# Side-chain replacements in a minibinder against a bacterial HI0074 family protein

A binder for this site has to cover aromatic and aliphatic side chains that lie among charged groups and amides, shielding the former from water while leaving the latter with suitable partners. The target was a bacterial nucleotidyltransferase substrate-binding protein of the HI0074 family, possibly a single domain of it, and the site was almost entirely helical.

Target sequence: MDNDVRWKQRLDNFRKAILQLTEFIEKPELNKFEKQGLIQCFEYTFELAWKTMKDYLEEQGFTIKSPRMAIQTGFQIQLLQDGHVWIDALEKRNLMAHTYDENLTNEAEGLIRTSYYAMLQALFCALEGMA

Starting binder sequence: EERKLTADEYFELFFEYYEEYRAEGKSPEEAFIEANEKALKLVIKSKDEEVLKAFLKKKSEFMDLVL

Here is the predicted structure of the unmutated complex.
Amino acid sequence: MDNDVRWKQRLDNFRKAILQLTEFIEKPELNKFEKQGLIQCFEYTFELAWKTMKDYLEEQGFTIKSPRMAIQTGFQIQLLQDGHVWIDALEKRNLMAHTYDENLTNEAEGLIRTSYYAMLQALFCALEGMA
Amino acid sequence: EERKLTADEYFELFFEYYEEYRAEGKSPEEAFIEANEKALKLVIKSKDEEVLKAFLKKKSEFMDLVL
Repeated sequence: MDNDVRWKQRLDNFRKAILQLTEFIEKPELNKFEKQGLIQCFEYTFELAWKTMKDYLEEQGFTIKSPRMAIQTGFQIQLLQDGHVWIDALEKRNLMAHTYDENLTNEAEGLIRTSYYAMLQALFCALEGMA
Repeated sequence: EERKLTADEYFELFFEYYEEYRAEGKSPEEAFIEANEKALKLVIKSKDEEVLKAFLKKKSEFMDLVL
């Protein structure tokens, strides 16, 4: 009756972050300020996603020491269906963290819209089905 | 009509929202998410690129301390 199910509590915060990200995605055209907001919203949504997955995997008996390990383990147990997209997002997140360059910002927006948003939703739905 | 806030002032606003949510019993993560939603919308509406960049940097540093 304390925080035994930490990943379920974090899952709710992950859902809230996805909802905020969704508000940006539902606007087909973002101005340059909104694009920066989208990227930061993706950054912390991604952070919550892998930490939620980490908490879940640790409850299942795994030891998780990094976001890459969380992704690899999630793929191995079929929690994630396409681990390559997750690894790509992890690598691109590091590049996006300090981008104020317009070309990189537009590239990041494109990847979020075409690939990463659906990737995050898929993990949320998988975990929600287990809660 | 002409109210131009600094990045520090926007961060203080974010932090006031954060502290209010914490006082309501919300976790640090939940308080951060909800306070960020409110403050970020205001900073975006300001259409001030330098203020936005500085605000995002301060908030990212705060997030690192909370996690």

The 67-residue minibinder faced the target mainly through its second and third helices. Each step made one replacement in the running best, initially the starting design, and was compared with it. All structures and effects on binding were predicted computationally, not measured.

## Step 1: Leu56 to Asn

Replacing Leu56 with Asn was predicted to be harmless but no help. In the binder's third helix, both side chains lay against target Gln40. A glutamine can plausibly accommodate either a hydrocarbon or an amide as its neighbour. Leu56 was retained.

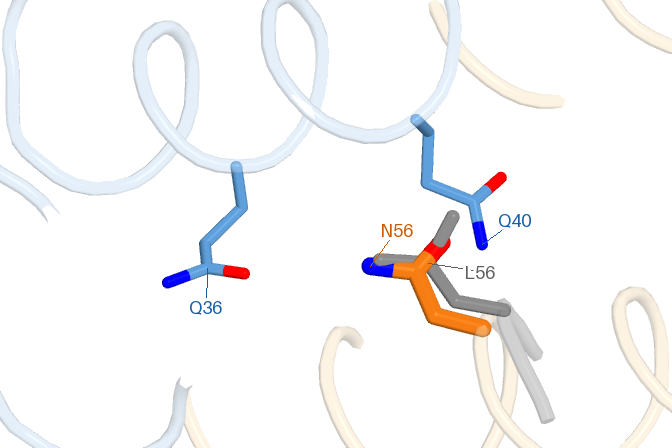
Leu56 to Asn beside target Gln36 and Gln40, with the old side chain gray, the new one orange and the target's residues blue. The close-ups each come from a single predicted structure, whose polar contacts are dashed; the text counts only contacts that most of the models share.

## Step 2: Glu30 to Lys

With Glu30 changed to Lys, predicted affinity fell sharply. The glutamate, in the second helix, had formed a salt bridge with target Lys16 while lying near target Asp12, which shares its charge. The variant could not be placed reliably on the target and was dropped. Repulsion from Lys16 probably outweighed any attraction to Asp12.

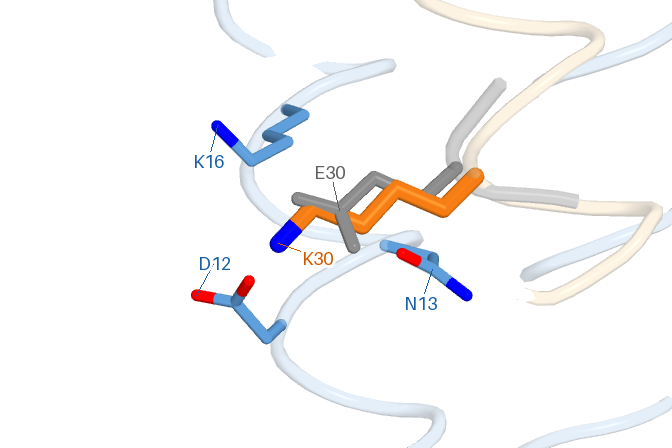
Glu30 to Lys, shown with target Asp12, Asn13 and Lys16.

## Step 3: Glu29 to Gln

Changing Glu29 to Gln was predicted to be very harmful. From the second helix, Glu29 had made a salt bridge to target Arg10, hydrogen-bonded to Asn13 and rested against Leu48. No dependable binding arrangement emerged with glutamine. Because it has nearly the same shape but no charge, the result suggested that the ion pair mattered. Glu29 stayed.

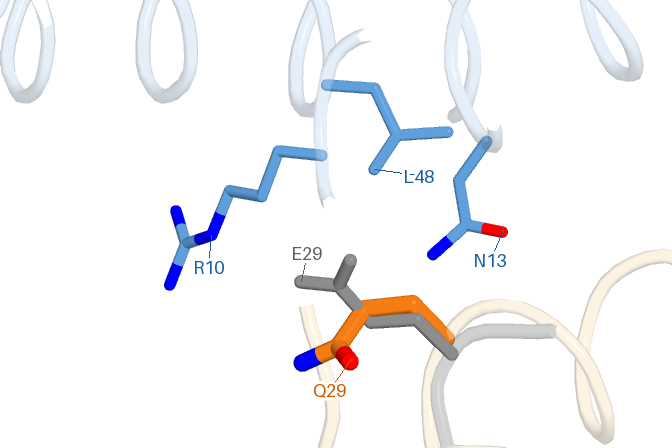
Glu29 to Gln, with target Arg10, Asn13 and Leu48.

## Step 4: Ser27 to Asp

The Ser27 to Asp variant was predicted to bind more tightly. Serine, in the loop before the second helix, had only grazed target Asn13, whereas aspartate formed a hydrogen bond with it. A carboxylate is a good acceptor for an asparagine amide, which may explain the gain. New packing also appeared, with binder Glu30 and Ile33 against target Lys16 and binder Leu67 against target Tyr44. This design became the running best.

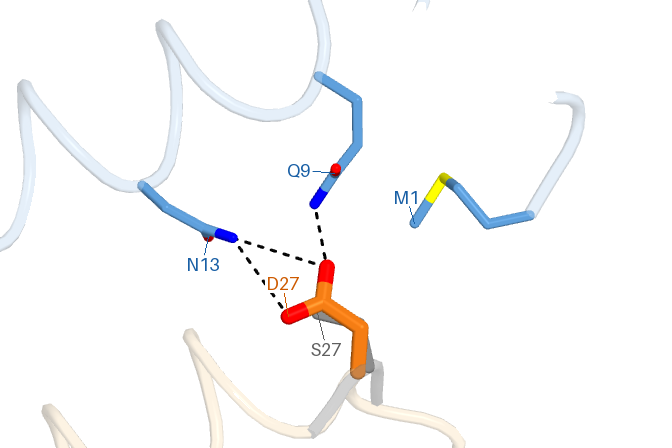
Ser27 to Asp near target Met1, Gln9 and Asn13.

## Step 5: Glu29 to Ala

Computed binding went down when Glu29 was replaced with Ala. The methyl group still touched target Asn13, but the hydrogen bond to it, the salt bridge to Arg10 and the contact with Leu48 were lost. A new backbone hydrogen bond between binder Leu56 and target Gln40 evidently did not compensate, and Glu29 was kept. The contacts did not explain why alanine cost less than glutamine had.

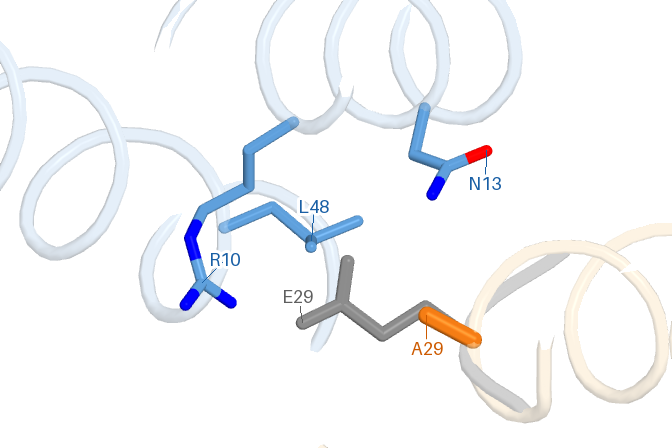
Glu29 to Ala alongside target Arg10, Asn13 and Leu48.

## Step 6: Ile44 to Glu

Replacing Ile44 with Glu caused a large fall in predicted affinity. Late in the second helix, isoleucine had nestled against target Phe24, Phe33 and Glu34. The variant's position on the target was uncertain, and it was discarded. A carboxylate here would probably lose hydration beside the aromatic rings and be repelled by Glu34.

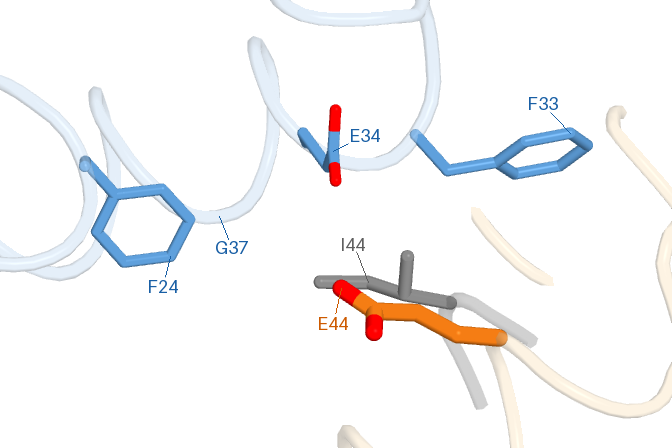
Ile44 to Glu among target Phe24, Phe33, Glu34 and Gly37.

## Step 7: Glu49 to Pro

The Glu49 to Pro variant was predicted to bind far more weakly. Glu49, at the start of the third helix, had paired with target Lys32, and no credible complex was obtained with proline. Proline is often tolerated where a helix begins, so the missing charge may have been responsible, although a backbone effect could not be excluded. The replacement was rejected.

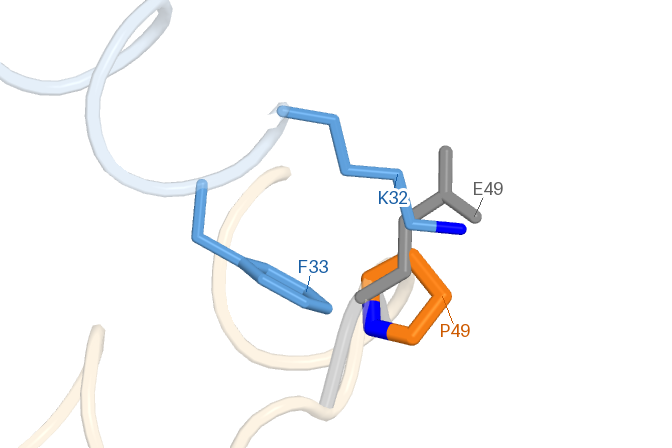
Glu49 to Pro next to target Lys32 and Phe33.

## Step 8: Glu29 to Asp

Shortening Glu29 to Asp was predicted to be strongly harmful. The variant had no reliable placement in which to look for glutamate's contacts with target Arg10, Asn13 and Leu48. Aspartate keeps the charge but is a methylene shorter, suggesting that the carboxylate also had to reach the right distance. The running best was unchanged.

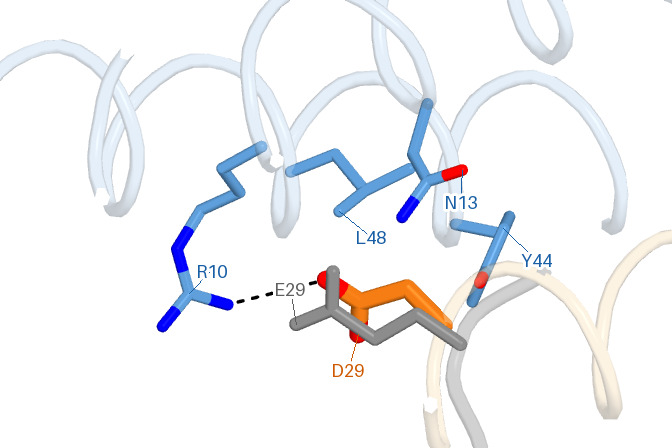
Glu29 to Asp, shown with target Arg10, Asn13, Tyr44 and Leu48.

## Step 9: Ile33 to His

On changing Ile33 to His, computed binding went down steeply. From the second helix, Ile33 had fitted against target Asn13, Lys16, Ala17, Gln20 and Leu48, with a backbone hydrogen bond to Gln20. The histidine variant gave no trustworthy complex and was set aside. A flat, polar ring was probably a poor match for a space occupied by a branched hydrocarbon.

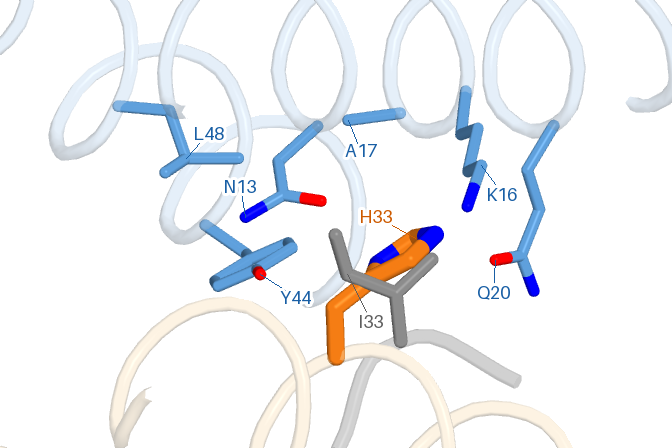
Ile33 to His amid target Asn13, Lys16, Ala17, Gln20, Tyr44 and Leu48.

## Step 10: Lys53 to Val

Replacing Lys53 with Val left predicted affinity about level. Both residues leaned from the third helix onto Tyr100, in a target loop. The contact apparently relied on hydrocarbon, which either side chain can supply, more than on positive charge. Lys53 remained.

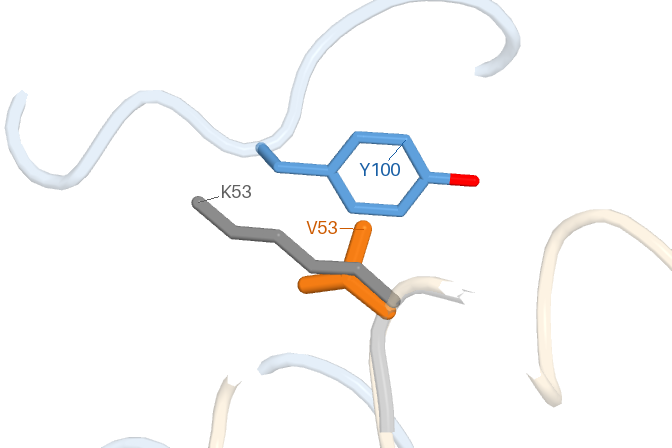
Lys53 to Val beside target Tyr100.

## Step 11: Phe32 to Pro

The replacement of Phe32 with Pro was predicted to be severely harmful. Phenylalanine had lain against target Tyr44, and without it the binding arrangement was unresolved. Proline removed the aromatic ring and, lacking a backbone NH, may also have distorted the second helix. These causes could not be separated, and Phe32 was retained.

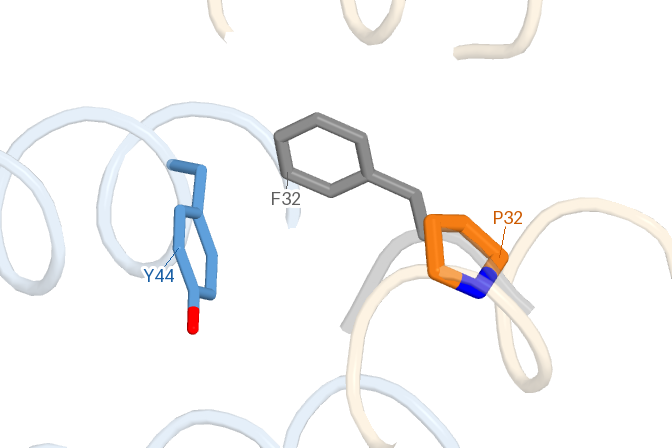
Phe32 to Pro, with target Tyr44.

## Step 12: Ser60 to Tyr

The Ser60 to Tyr variant was predicted to bind about as tightly as the running best. In the third helix, serine had scarcely reached target Gln40 and His98, while tyrosine packed against both and against Glu43. Covering these polar groups may have cost as much in hydration as the extra contact returned. The replacement was not adopted.

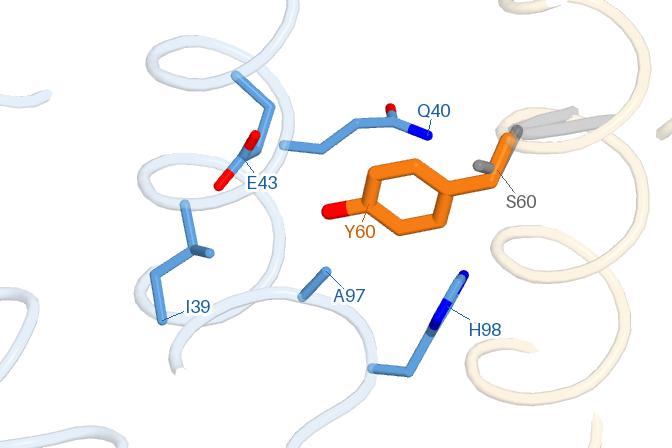
Ser60 to Tyr near target Ile39, Gln40, Glu43, Ala97 and His98.

## Step 13: Glu29 to Tyr

Predicted affinity dropped heavily with Glu29 changed to Tyr. No convincing complex was found, so Glu29 stayed. A bulky, neutral ring cannot form the salt bridge to target Arg10 and might crowd Asn13 and Leu48. Together with the Gln, Ala and Asp variants, this pointed to a need for both the charge and the length of glutamate.

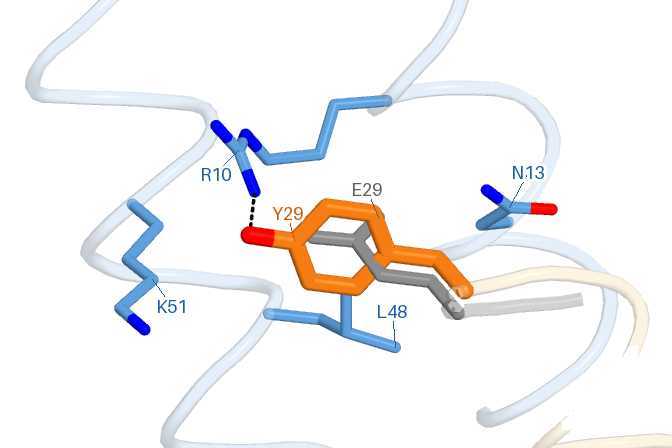
Glu29 to Tyr alongside target Arg10, Asn13, Leu48 and Lys51.

## Step 14: Glu30 to Asp

Changing Glu30 to Asp was predicted to be essentially neutral. Aspartate preserved both the packing and the salt bridge with target Lys16, although binder Lys26 now lay near that same positive charge. Given the earlier lysine result, position 30 appeared sensitive to charge but tolerant of a shorter side chain, perhaps because its flexible partner could adjust. Glu30 was kept.

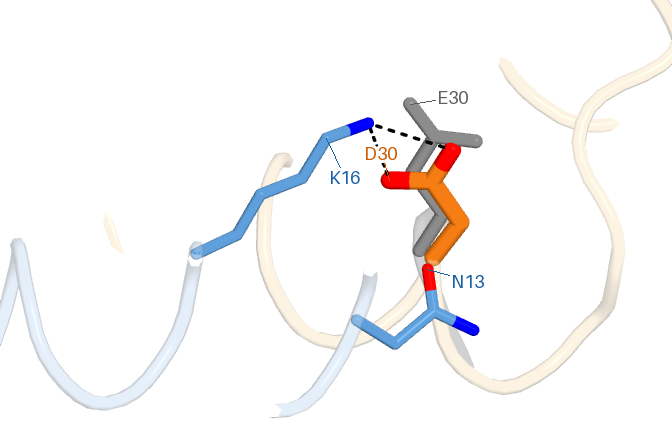
Glu30 to Asp next to target Asn13 and Lys16.

## Step 15: Lys59 to Ala

With Lys59 replaced by Ala, predicted affinity rose markedly. Lysine had reached from the third helix to hydrogen-bond with target Gln40, which alanine only brushed. Binder Asn36 switched its hydrogen bond from target Tyr44 to Gln40, and binder Ile33 lost its packing against target Lys16. Removing the long, charged side chain may have freed Gln40 for a better partner, though the contacts alone did not account for the size of the gain. The variant became the running best.

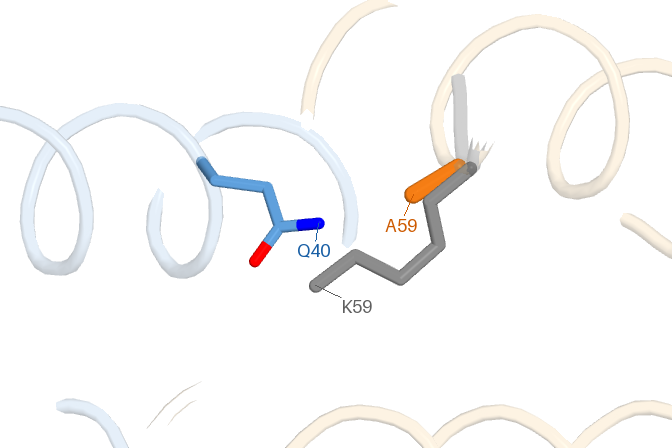
Lys59 to Ala beside target Gln40.

## Step 16: Glu37 to His

Replacing Glu37 with His was predicted to be helpful. In the second helix, glutamate had packed and hydrogen-bonded with target Gln20, but sat close to the like charge of target Glu23. Histidine gave up that hydrogen bond, formed one with Glu23 and lay against both Gln20 and Phe24. Binder Ile33 also gained packing against target Lys16 and Ala17. Exchanging repulsion for a hydrogen bond and a ring contact was a likely source of the gain, and His37 was carried forward in the running best.

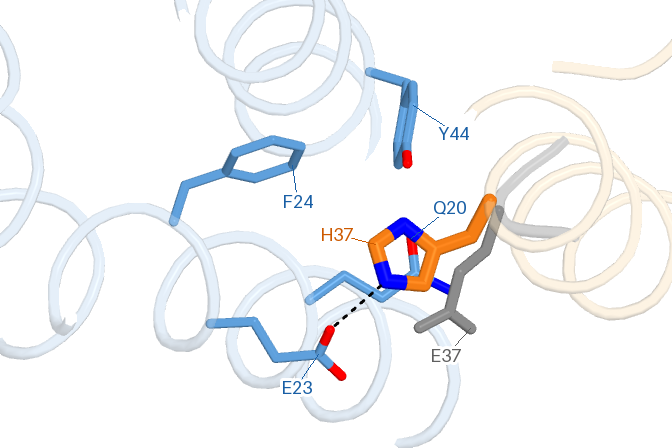
Glu37 to His among target Gln20, Glu23, Phe24 and Tyr44.

## Step 17: Asp48 to Asn

Computed binding hardly moved when Asp48 was changed to Asn. From the loop between the second and third helices, either residue made only glancing contact with target Phe33. The charge seemed to matter little at this peripheral position, and Asp48 stayed.

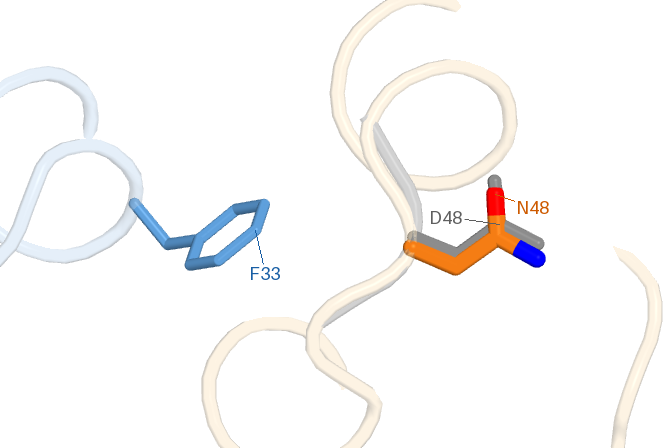
Asp48 to Asn near target Phe33.

## Step 18: Leu52 to Gln

The Leu52 to Gln variant was predicted to bind more weakly. Leucine, in the third helix, had covered target Phe33 and Gln36, whereas glutamine kept only the Phe33 contact. The reduced packing and a polar amide beside an aromatic ring probably both contributed. Leu52 was retained.

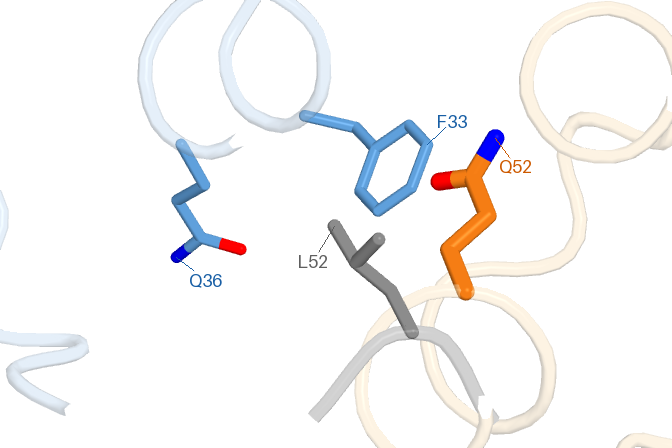
Leu52 to Gln, with target Phe33 and Gln36.

## Step 19: Leu67 to Met

Changing Leu67 to Met made no appreciable difference to predicted affinity. At the binder's C-terminus, both residues touched target Tyr44 and made a backbone hydrogen bond to Lys51, and methionine also reached Glu47 and Leu48. Extra contact from a flexible side chain at a chain end may have been worth little. The replacement was not kept.

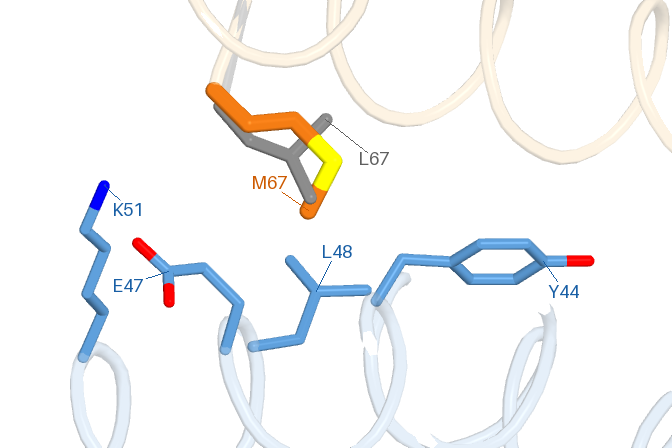
Leu67 to Met alongside target Tyr44, Glu47, Leu48 and Lys51.

## The resulting design

The best design overall combined Ser27 to Asp, Lys59 to Ala and Glu37 to His. It was predicted to bind far more tightly than the starting design, and its interface was modelled with confidence.

Final binder sequence: EERKLTADEYFELFFEYYEEYRAEGKDPEEAFIEANHKALKLVIKSKDEEVLKAFLKKASEFMDLVL

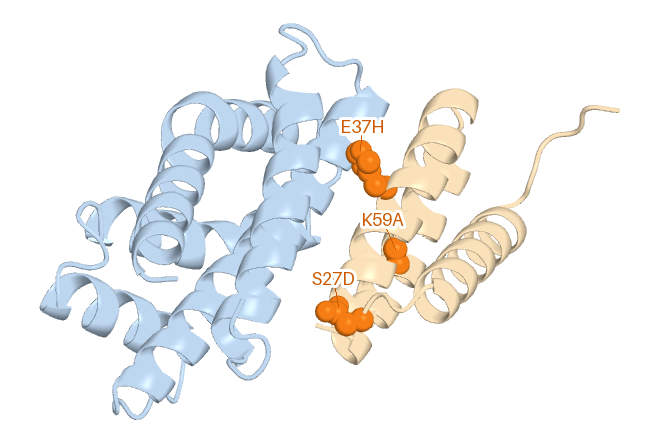
The whole final complex, with the target pale blue, the binder pale orange and the side chains that differ from the start as orange spheres.

## What the target wants from a binder

The predictions favored hydrophobic side chains at the main packing positions: binder Phe32 against target Tyr44, Ile33 against target Ala17 and Leu48, and Ile44 and Leu52 around target Phe33. Polar or charged replacements at positions 33, 44 and 52 lowered predicted affinity, as did proline at 32 or 49.

Around this packing, they favored well-placed acidic groups. Binder position 29 preferred glutamate for target Arg10 over every alternative tried. Position 30 accepted either acid opposite target Lys16, but not lysine. Asp27 suited target Asn13, and Glu49 was best left paired with target Lys32.

Near target Glu23 and Phe24, the predictions preferred histidine to an acid at binder position 37. They also preferred a small alanine to lysine at 59, with binder Asn36 taking up target Gln40. Binder positions 48, 53, 56, 60 and 67 tolerated the replacements tried, and simply adding contact at 60 or 67 brought no predicted gain.